The target is a diguanylate cyclase domain-containing protein from Priestia.

Target sequence: MLLDRESPELLAILFLDLERFKSINDTHGHHHGDVLLRRVAERLRKCIPSSDFISRHGGDEFILVLHSLKTVEEIEEMTEQIVKEMSLPFYIDGDKVLTSTSVGISLFSKECQQHIIP

Starting nanobody, numbered sequentially along the chain: DVQLVESGGGLVQPGGSLRLSCAASGRTNSRYPIGWFRQAPGKAREFVVAIRGDRITKDAVSLEGRFTISRDNAKNTVYLQINSLRPEDTAVYYCASVNRFLVSRRPRESRFAYWGQGTLVTVSS

Computed backbone of the complex, before any changes:
Amino acid sequence: MLLDRESPELLAILFLDLERFKSINDTHGHHHGDVLLRRVAERLRKCIPSSDFISRHGGDEFILVLHSLKTVEEIEEMTEQIVKEMSLPFYIDGDKVLTSTSVGISLFSKECQQHIIP
Amino acid sequence: DVQLVESGGGLVQPGGSLRLSCAASGRTNSRYPIGWFRQAPGKAREFVVAIRGDRITKDAVSLEGRFTISRDNAKNTVYLQINSLRPEDTAVYYCASVNRFLVSRRPRESRFAYWGQGTLVTVSS
Repeated sequence: MLLDRESPELLAILFLDLERFKSINDTHGHHHGDVLLRRVAERLRKCIPSSDFISRHGGDEFILVLHSLKTVEEIEEMTEQIVKEMSLPFYIDGDKVLTSTSVGISLFSKECQQHIIP
Repeated sequence: DVQLVESGGGLVQPGGSLRLSCAASGRTNSRYPIGWFRQAPGKAREFVVAIRGDRITKDAVSLEGRFTISRDNAKNTVYLQINSLRPEDTAVYYCASVNRFLVSRRPRESRFAYWGQGTLVTVSS
């Protein structure tokens, strides 16, 4: 039954952009950029529940699919923590690298989930 | 399809206060960020503070707590209270918004789609 209380209430898709990625590649070279992307993915994995998904699309964009959180407030809190964590330094080959991110959020209800067929 | 109108600017003495208003209309949502930028003569436009729901993002180190943002949802209006004004606060203050759910610690102006006309704040003796 599609309206069962046991069904997930929200699906959140987070679109995360690294705002300084091109600058880091230009200044430190593509090796640092590649390592940074791996470090970002590792840190993002630690920020979200193990059952939620991370995917990279293009050079500096990450997509997070959060389906384990129940409320918009929980999603907002998680997103703010992600933005905070991404502002902390990354250490690449002994170099301290600072970046920032902006995160756009798309929310889908149970109805929207019914229209997204895997 | 969001319109923003700033008001409340003017000439004030150092140490004074002003309250700027940003009236929003059109397709608005309290979860969408609305904030303030400022541009001093000959300088780039810089982020001051933003509000999204009950969450506030500000450059606290740069502003030393002198700027307070608030929202009146019934009037669909965001306020910027500026206290202990200094000559370096002289600038055109812009209200800005985007009609999407966006989270950032220091949002760049390129992330905002809708802008008011600006209101001039001049601080001089």

All structures and outcomes described here were computed, and none has been checked by experiment.

## Round 1: Phe101Tyr

Phe101Tyr, in the binder's CDR3, reduced predicted binding and was dropped. The phenylalanine had rested against target Val72, Glu76, Ile105 and Leu107, with a main-chain hydrogen bond to Ile105. The variant could not be placed reliably, but the hydroxyl's added bulk and polarity may have suited this largely nonpolar patch poorly.

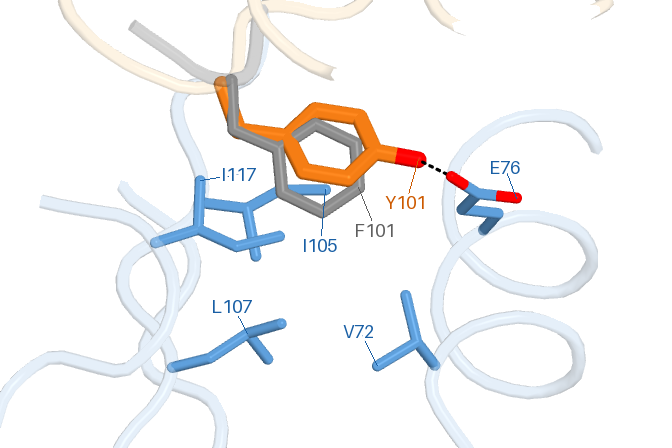
Phe101Tyr, with the old side chain in gray, the new one in orange, and target Val72, Glu76, Ile105, Leu107 and Ile117 in blue. The close-ups each come from a single predicted structure, whose polar contacts are dashed; some don't hold up in repeat predictions, and the text doesn't count them.

## Round 2: Arg100Ser and Arg105Lys

Together, the CDR3 edits Arg100Ser and Arg105Lys underperformed the starting design in silico, and neither was kept. Binder Arg100 had only grazed target Gly104, while Arg105 had lain against target Val83 and Ser87. The variant's binding geometry was uncertain, and the loss could not be assigned to either edit.

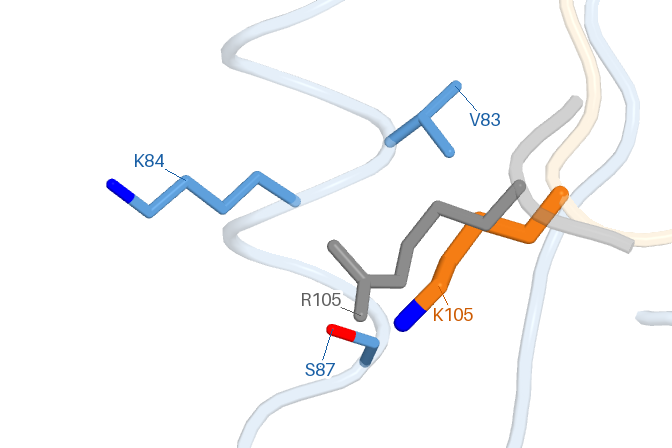
Arg105Lys beside target Val83, Lys84 and Ser87.

## Round 3: Val103Ile

Val103Ile, in CDR3, improved predicted binding and gave the best design so far. Like the valine, the isoleucine touched target Thr79 and Glu80 and paired its backbone with the target's own Val103, but it contacted target Ile105 in place of Val83. Its extra carbon probably filled the space between helix and strand better, although binder Arg55 lost its packing against target Glu76 and Glu80.

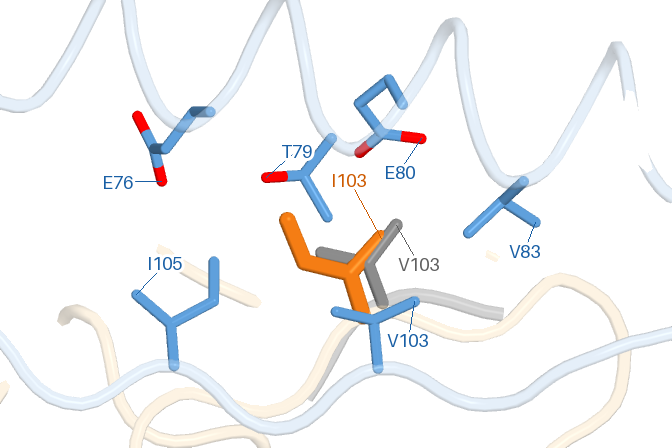
Binder Val103Ile among target Glu76, Thr79, Glu80, Val83, Val103 and Ile105.

## Round 4: Arg55Gly

With Arg55Gly in CDR2, predicted binding was sharply reduced, so the Val103Ile design stood. The arginine had formed salt bridges with target Glu77 and Glu80. No dependable model of the variant complex emerged, but losing a positive charge opposite this acidic helix was a likely cause.

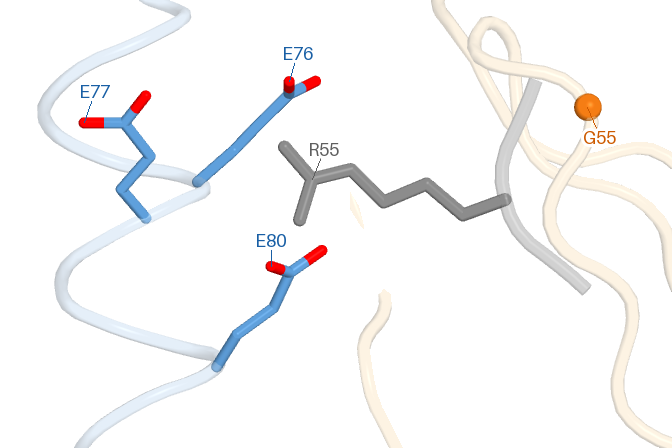
Arg55Gly with target Glu76, Glu77 and Glu80.

## Round 5: Arg105Val

The CDR3 edit Arg105Val greatly underperformed the best design so far in silico and was discarded. Here the arginine had touched target Val83 and hydrogen-bonded to Ser87. A branched, nonpolar side chain may have fitted this stretch of the loop poorly, though the variant's position was too uncertain to tell.

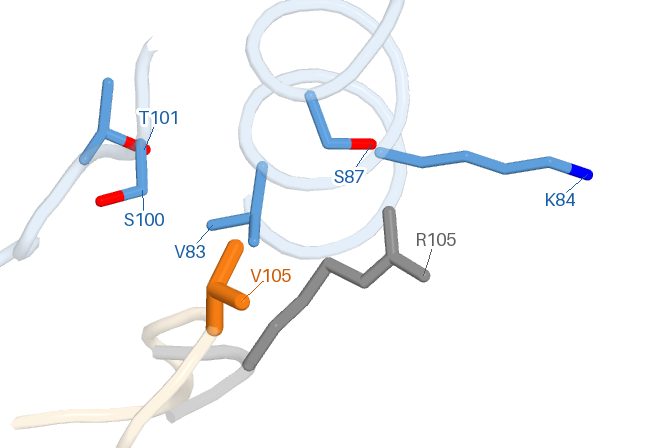
Arg105Val near target Val83, Lys84, Ser87, Ser100 and Thr101.

## Round 6: Gly53Lys and Asn99Asp

Gly53Lys in CDR2 and Asn99Asp in CDR3 together improved predicted binding, and both were carried forward. The glycine had made no lasting contact, whereas the lysine formed a salt bridge with target Glu76. The asparagine had brushed target Pro118, and the aspartate found no regular partner.

Elsewhere, binder Asn29 gained a hydrogen bond to the backbone of target Pro118, binder Arg31 shifted its packing from target Val72 to Pro118, and binder Arg55 settled against target Glu80 again. Binder Phe101 lost contact with target Ile117. The new charge pair was a plausible contributor, but neither edit was tried alone.

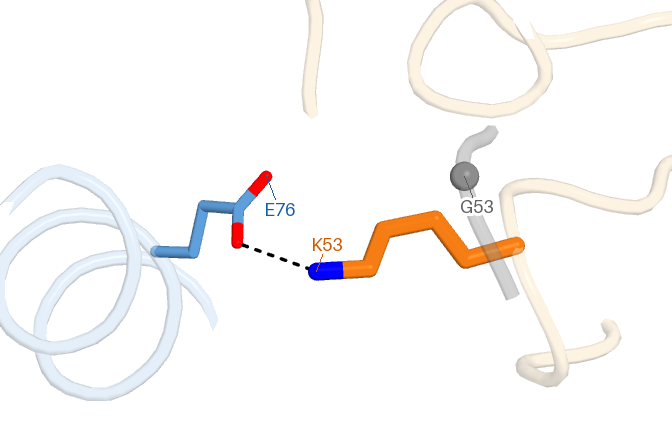
Gly53Lys with target Glu76.

## Round 7: Arg55Leu and Pro107Ser

Combining Arg55Leu in CDR2 with Pro107Ser in CDR3 greatly reduced predicted binding, and both were dropped. The arginine had lain against target Glu80 in a salt bridge, while the proline had only skimmed target Ser102. The variant had no well-defined placement. Loss of the charge would fit the glycine result in round 4, but removing proline could also have loosened CDR3.

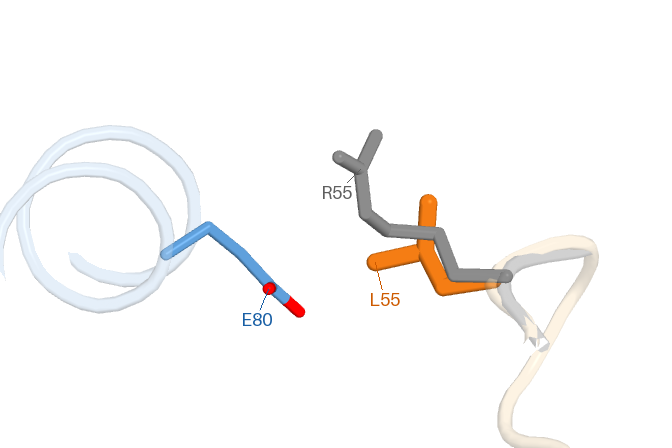
Arg55Leu, laid onto the earlier design's pose, beside target Glu80.

## Round 8: Arg31Lys

Arg31Lys, in CDR1, underperformed by a wide margin in silico and was not kept. The arginine had made salt bridges with target Glu73 and Glu76 and leaned against Glu76 and Pro118. Lysine preserved the charge, yet the complex could not be modelled with confidence. Arginine's longer reach and broad guanidinium group may have been needed to span these partners.

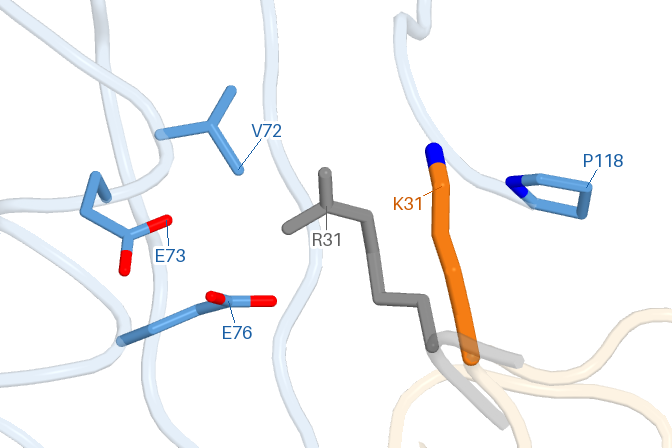
Arg31Lys with target Val72, Glu73, Glu76 and Pro118.

## Round 9: Phe101Ile

Phe101Ile, in CDR3, outperformed the best design so far in silico and was retained. The isoleucine kept the backbone pairing and packing with target Ile105 but gave up the ring's contacts with target Val72, Glu76, Leu107 and Pro118.

Nearby, binder Arg100 now lay against target Gly104 and hydrogen-bonded to Ser106, and binder Ile103 traded target Ile105 for Val83. Binder Asn29 lost its bond to target Pro118, and a potentially repulsive approach of binder Arg106 to target Arg20 disappeared. The smaller side chain may have let the loop seat better along the strand, consistent with the poor showing of the bulkier tyrosine.

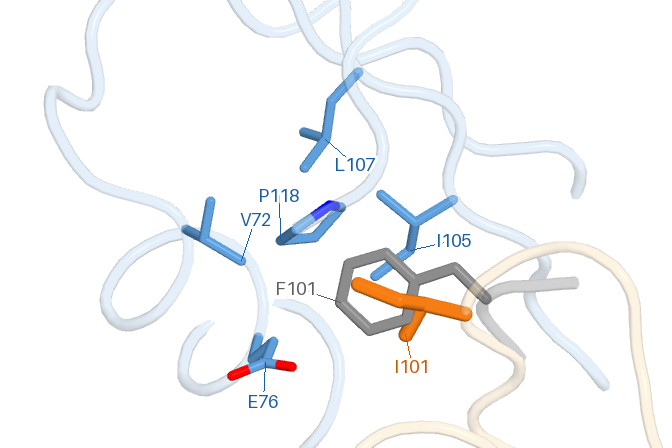
Phe101Ile among target Val72, Glu76, Ile105, Leu107 and Pro118.

## Round 10: Ile56Thr

After Ile56Thr in CDR2, predicted binding was much reduced, so the isoleucine stayed. It had no persistent contact with the target, and the variant could not be positioned reliably. The contacts did not explain this result.

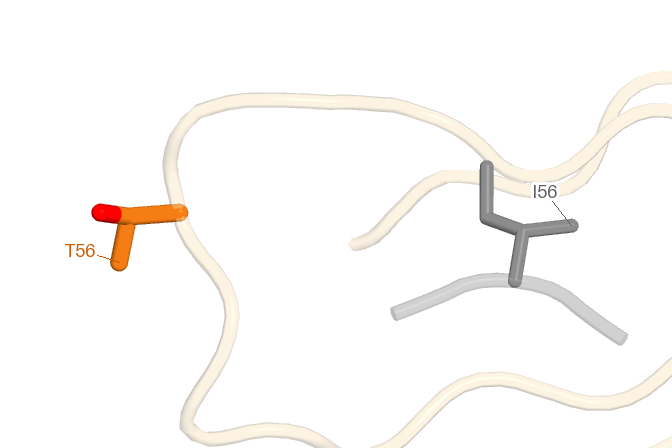
Ile56Thr, laid onto the earlier design's pose, with no target residue close enough to be drawn.

## Round 11: Ser104Gly

The CDR3 edit Ser104Gly strongly reduced predicted binding and was set aside. The serine had both touched and hydrogen-bonded to target Ser102. The variant's arrangement was unresolved, but glycine presumably sacrificed that contact and made the loop more flexible.

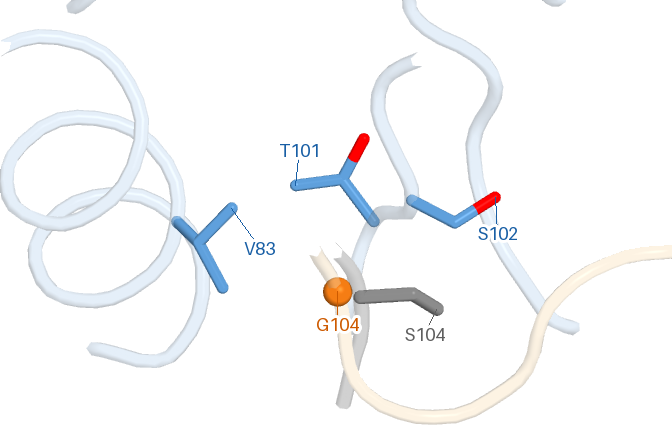
Ser104Gly beside target Val83, Thr101 and Ser102.

## Round 12: Arg105Ser

With Arg105Ser in CDR3, predicted binding was improved, giving a new best design so far. The arginine's packing against target Val83 gave way to hydrogen bonding with the backbone of target Thr101, including a main-chain pairing. Neighbouring binder Ser104 also gained a bond to that backbone. A small polar residue apparently let the loop extend its pairing along the strand, which may be why serine fared so differently from valine.

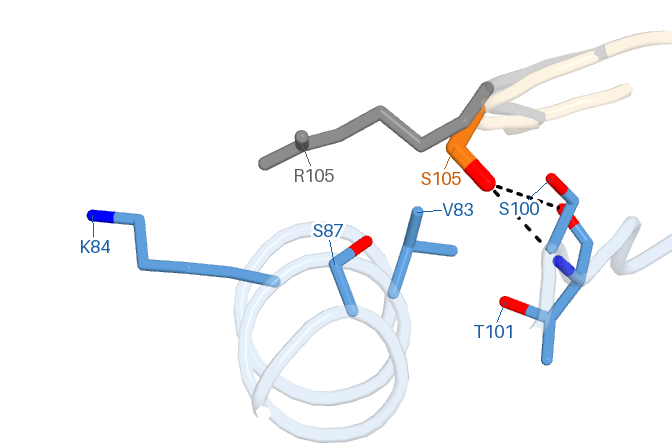
Arg105Ser near target Val83, Lys84, Ser87, Ser100 and Thr101.

## Round 13: Ser104Gly

Ser104Gly, now in the design carrying Ser105, heavily underperformed in silico and was discarded. The serine at 104 had hydrogen-bonded to target Ser102 and the backbone of Thr101, whereas glycine made only glancing contact with those residues and Val83.

Binder Arg108 gained packing against target Asp17, but binder Arg31 and Ile103 lost theirs with target Glu76 and Val83, respectively. Binder Tyr32 also lost its hydrogen bond to the backbone of target Pro118. These scattered losses suggested that Ser104 helped hold the wider interface in register.

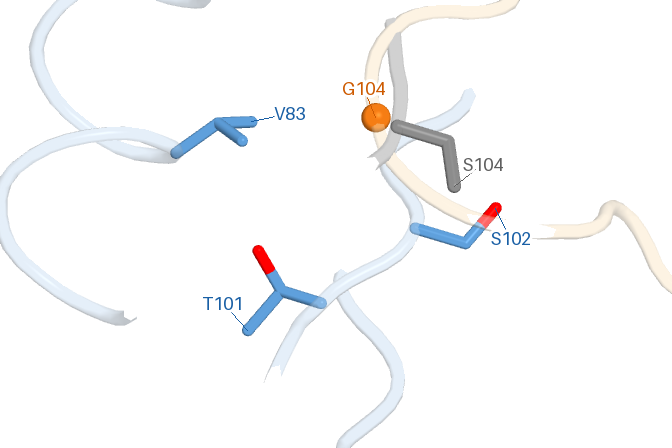
Ser104Gly with target Val83, Thr101 and Ser102.

## Round 14: Ser104Pro

Ser104Pro, at the same CDR3 position, greatly reduced predicted binding and was rejected. The variant gave no trustworthy geometry. Proline lacks both a hydroxyl and a backbone NH, so it probably could not reproduce serine's bonds to target Thr101 and Ser102. Since flexible glycine and rigid proline both fared badly, those bonds seemed the common factor.

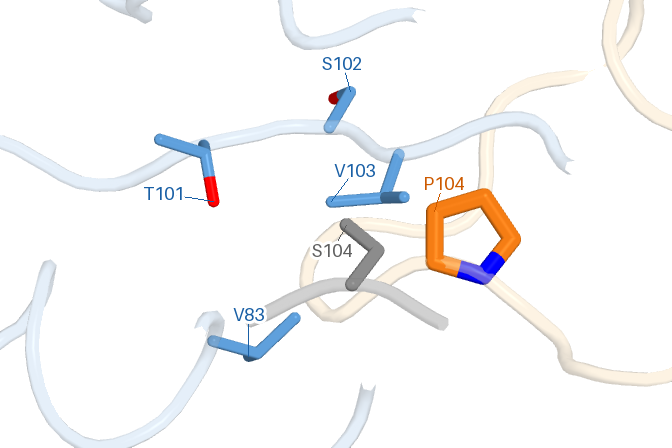
Ser104Pro beside target Val83, Thr101, Ser102 and Val103.

## Round 15: Arg52Lys

Arg52Lys, in CDR2, fell far short of the best design so far in silico and was not kept. The arginine had formed salt bridges with target Glu76 and Glu80, and the variant could not be placed with any certainty. As at binder position 31, charge alone seemed insufficient, perhaps because lysine bridges neighbouring carboxylates less readily.

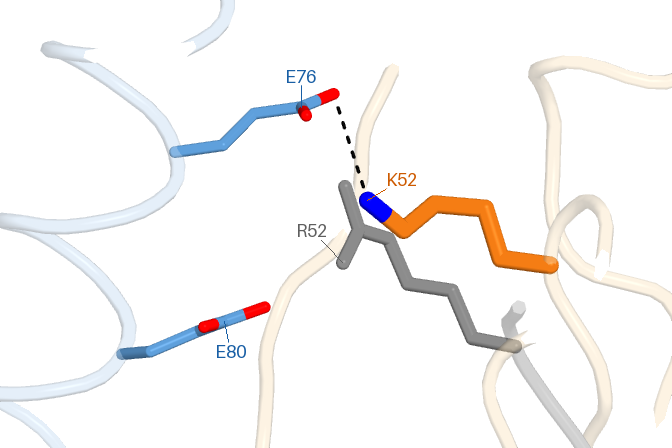
Arg52Lys with target Glu76 and Glu80.

## What the predictions favored

The best design overall came from round 12. It carried Gly53Lys, Asn99Asp, Phe101Ile, Val103Ile and Arg105Ser, far outperformed the start in silico, and had a confidently modelled interface.

Final sequence: DVQLVESGGGLVQPGGSLRLSCAASGRTNSRYPIGWFRQAPGKAREFVVAIRKDRITKDAVSLEGRFTISRDNAKNTVYLQINSLRPEDTAVYYCASVDRILISSRPRESRFAYWGQGTLVTVSS

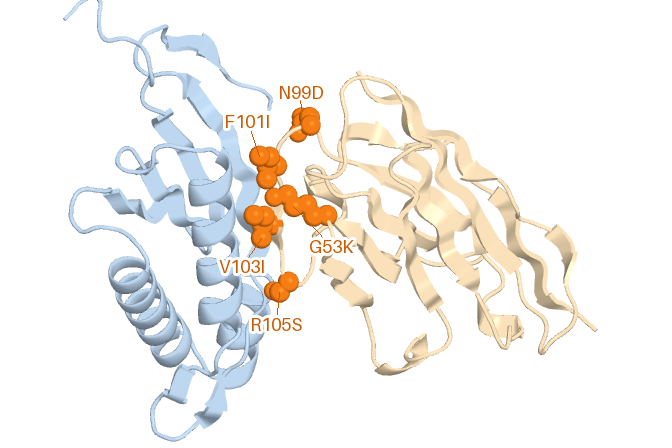
The whole final complex, with the target in pale blue, the binder in pale orange, and side chains that differ from the start as orange spheres.

The predictions favored a CDR3 that paired its backbone with the target strand at Thr101, Val103 and Ile105. On the binder, this worked best with nonpolar isoleucines at 101 and 103, followed by small, hydrogen-bonding serines at 104 and 105.

They also favored positive charge facing the target's acidic helix at Glu73, Glu76 and Glu80, supplied by binder arginines at 31, 52 and 55 and by Lys53, whose separate contribution was unknown. Binder Arg108 and Arg111 met another acidic patch, formed by target Asp17, Glu19 and Asp60, though neither was edited.

The binder changes to avoid, by these predictions, were lysine at 31 or 52, loss of charge at 55, tyrosine at 101, glycine or proline at 104, valine at 105 and, for reasons the contacts left open, threonine at 56.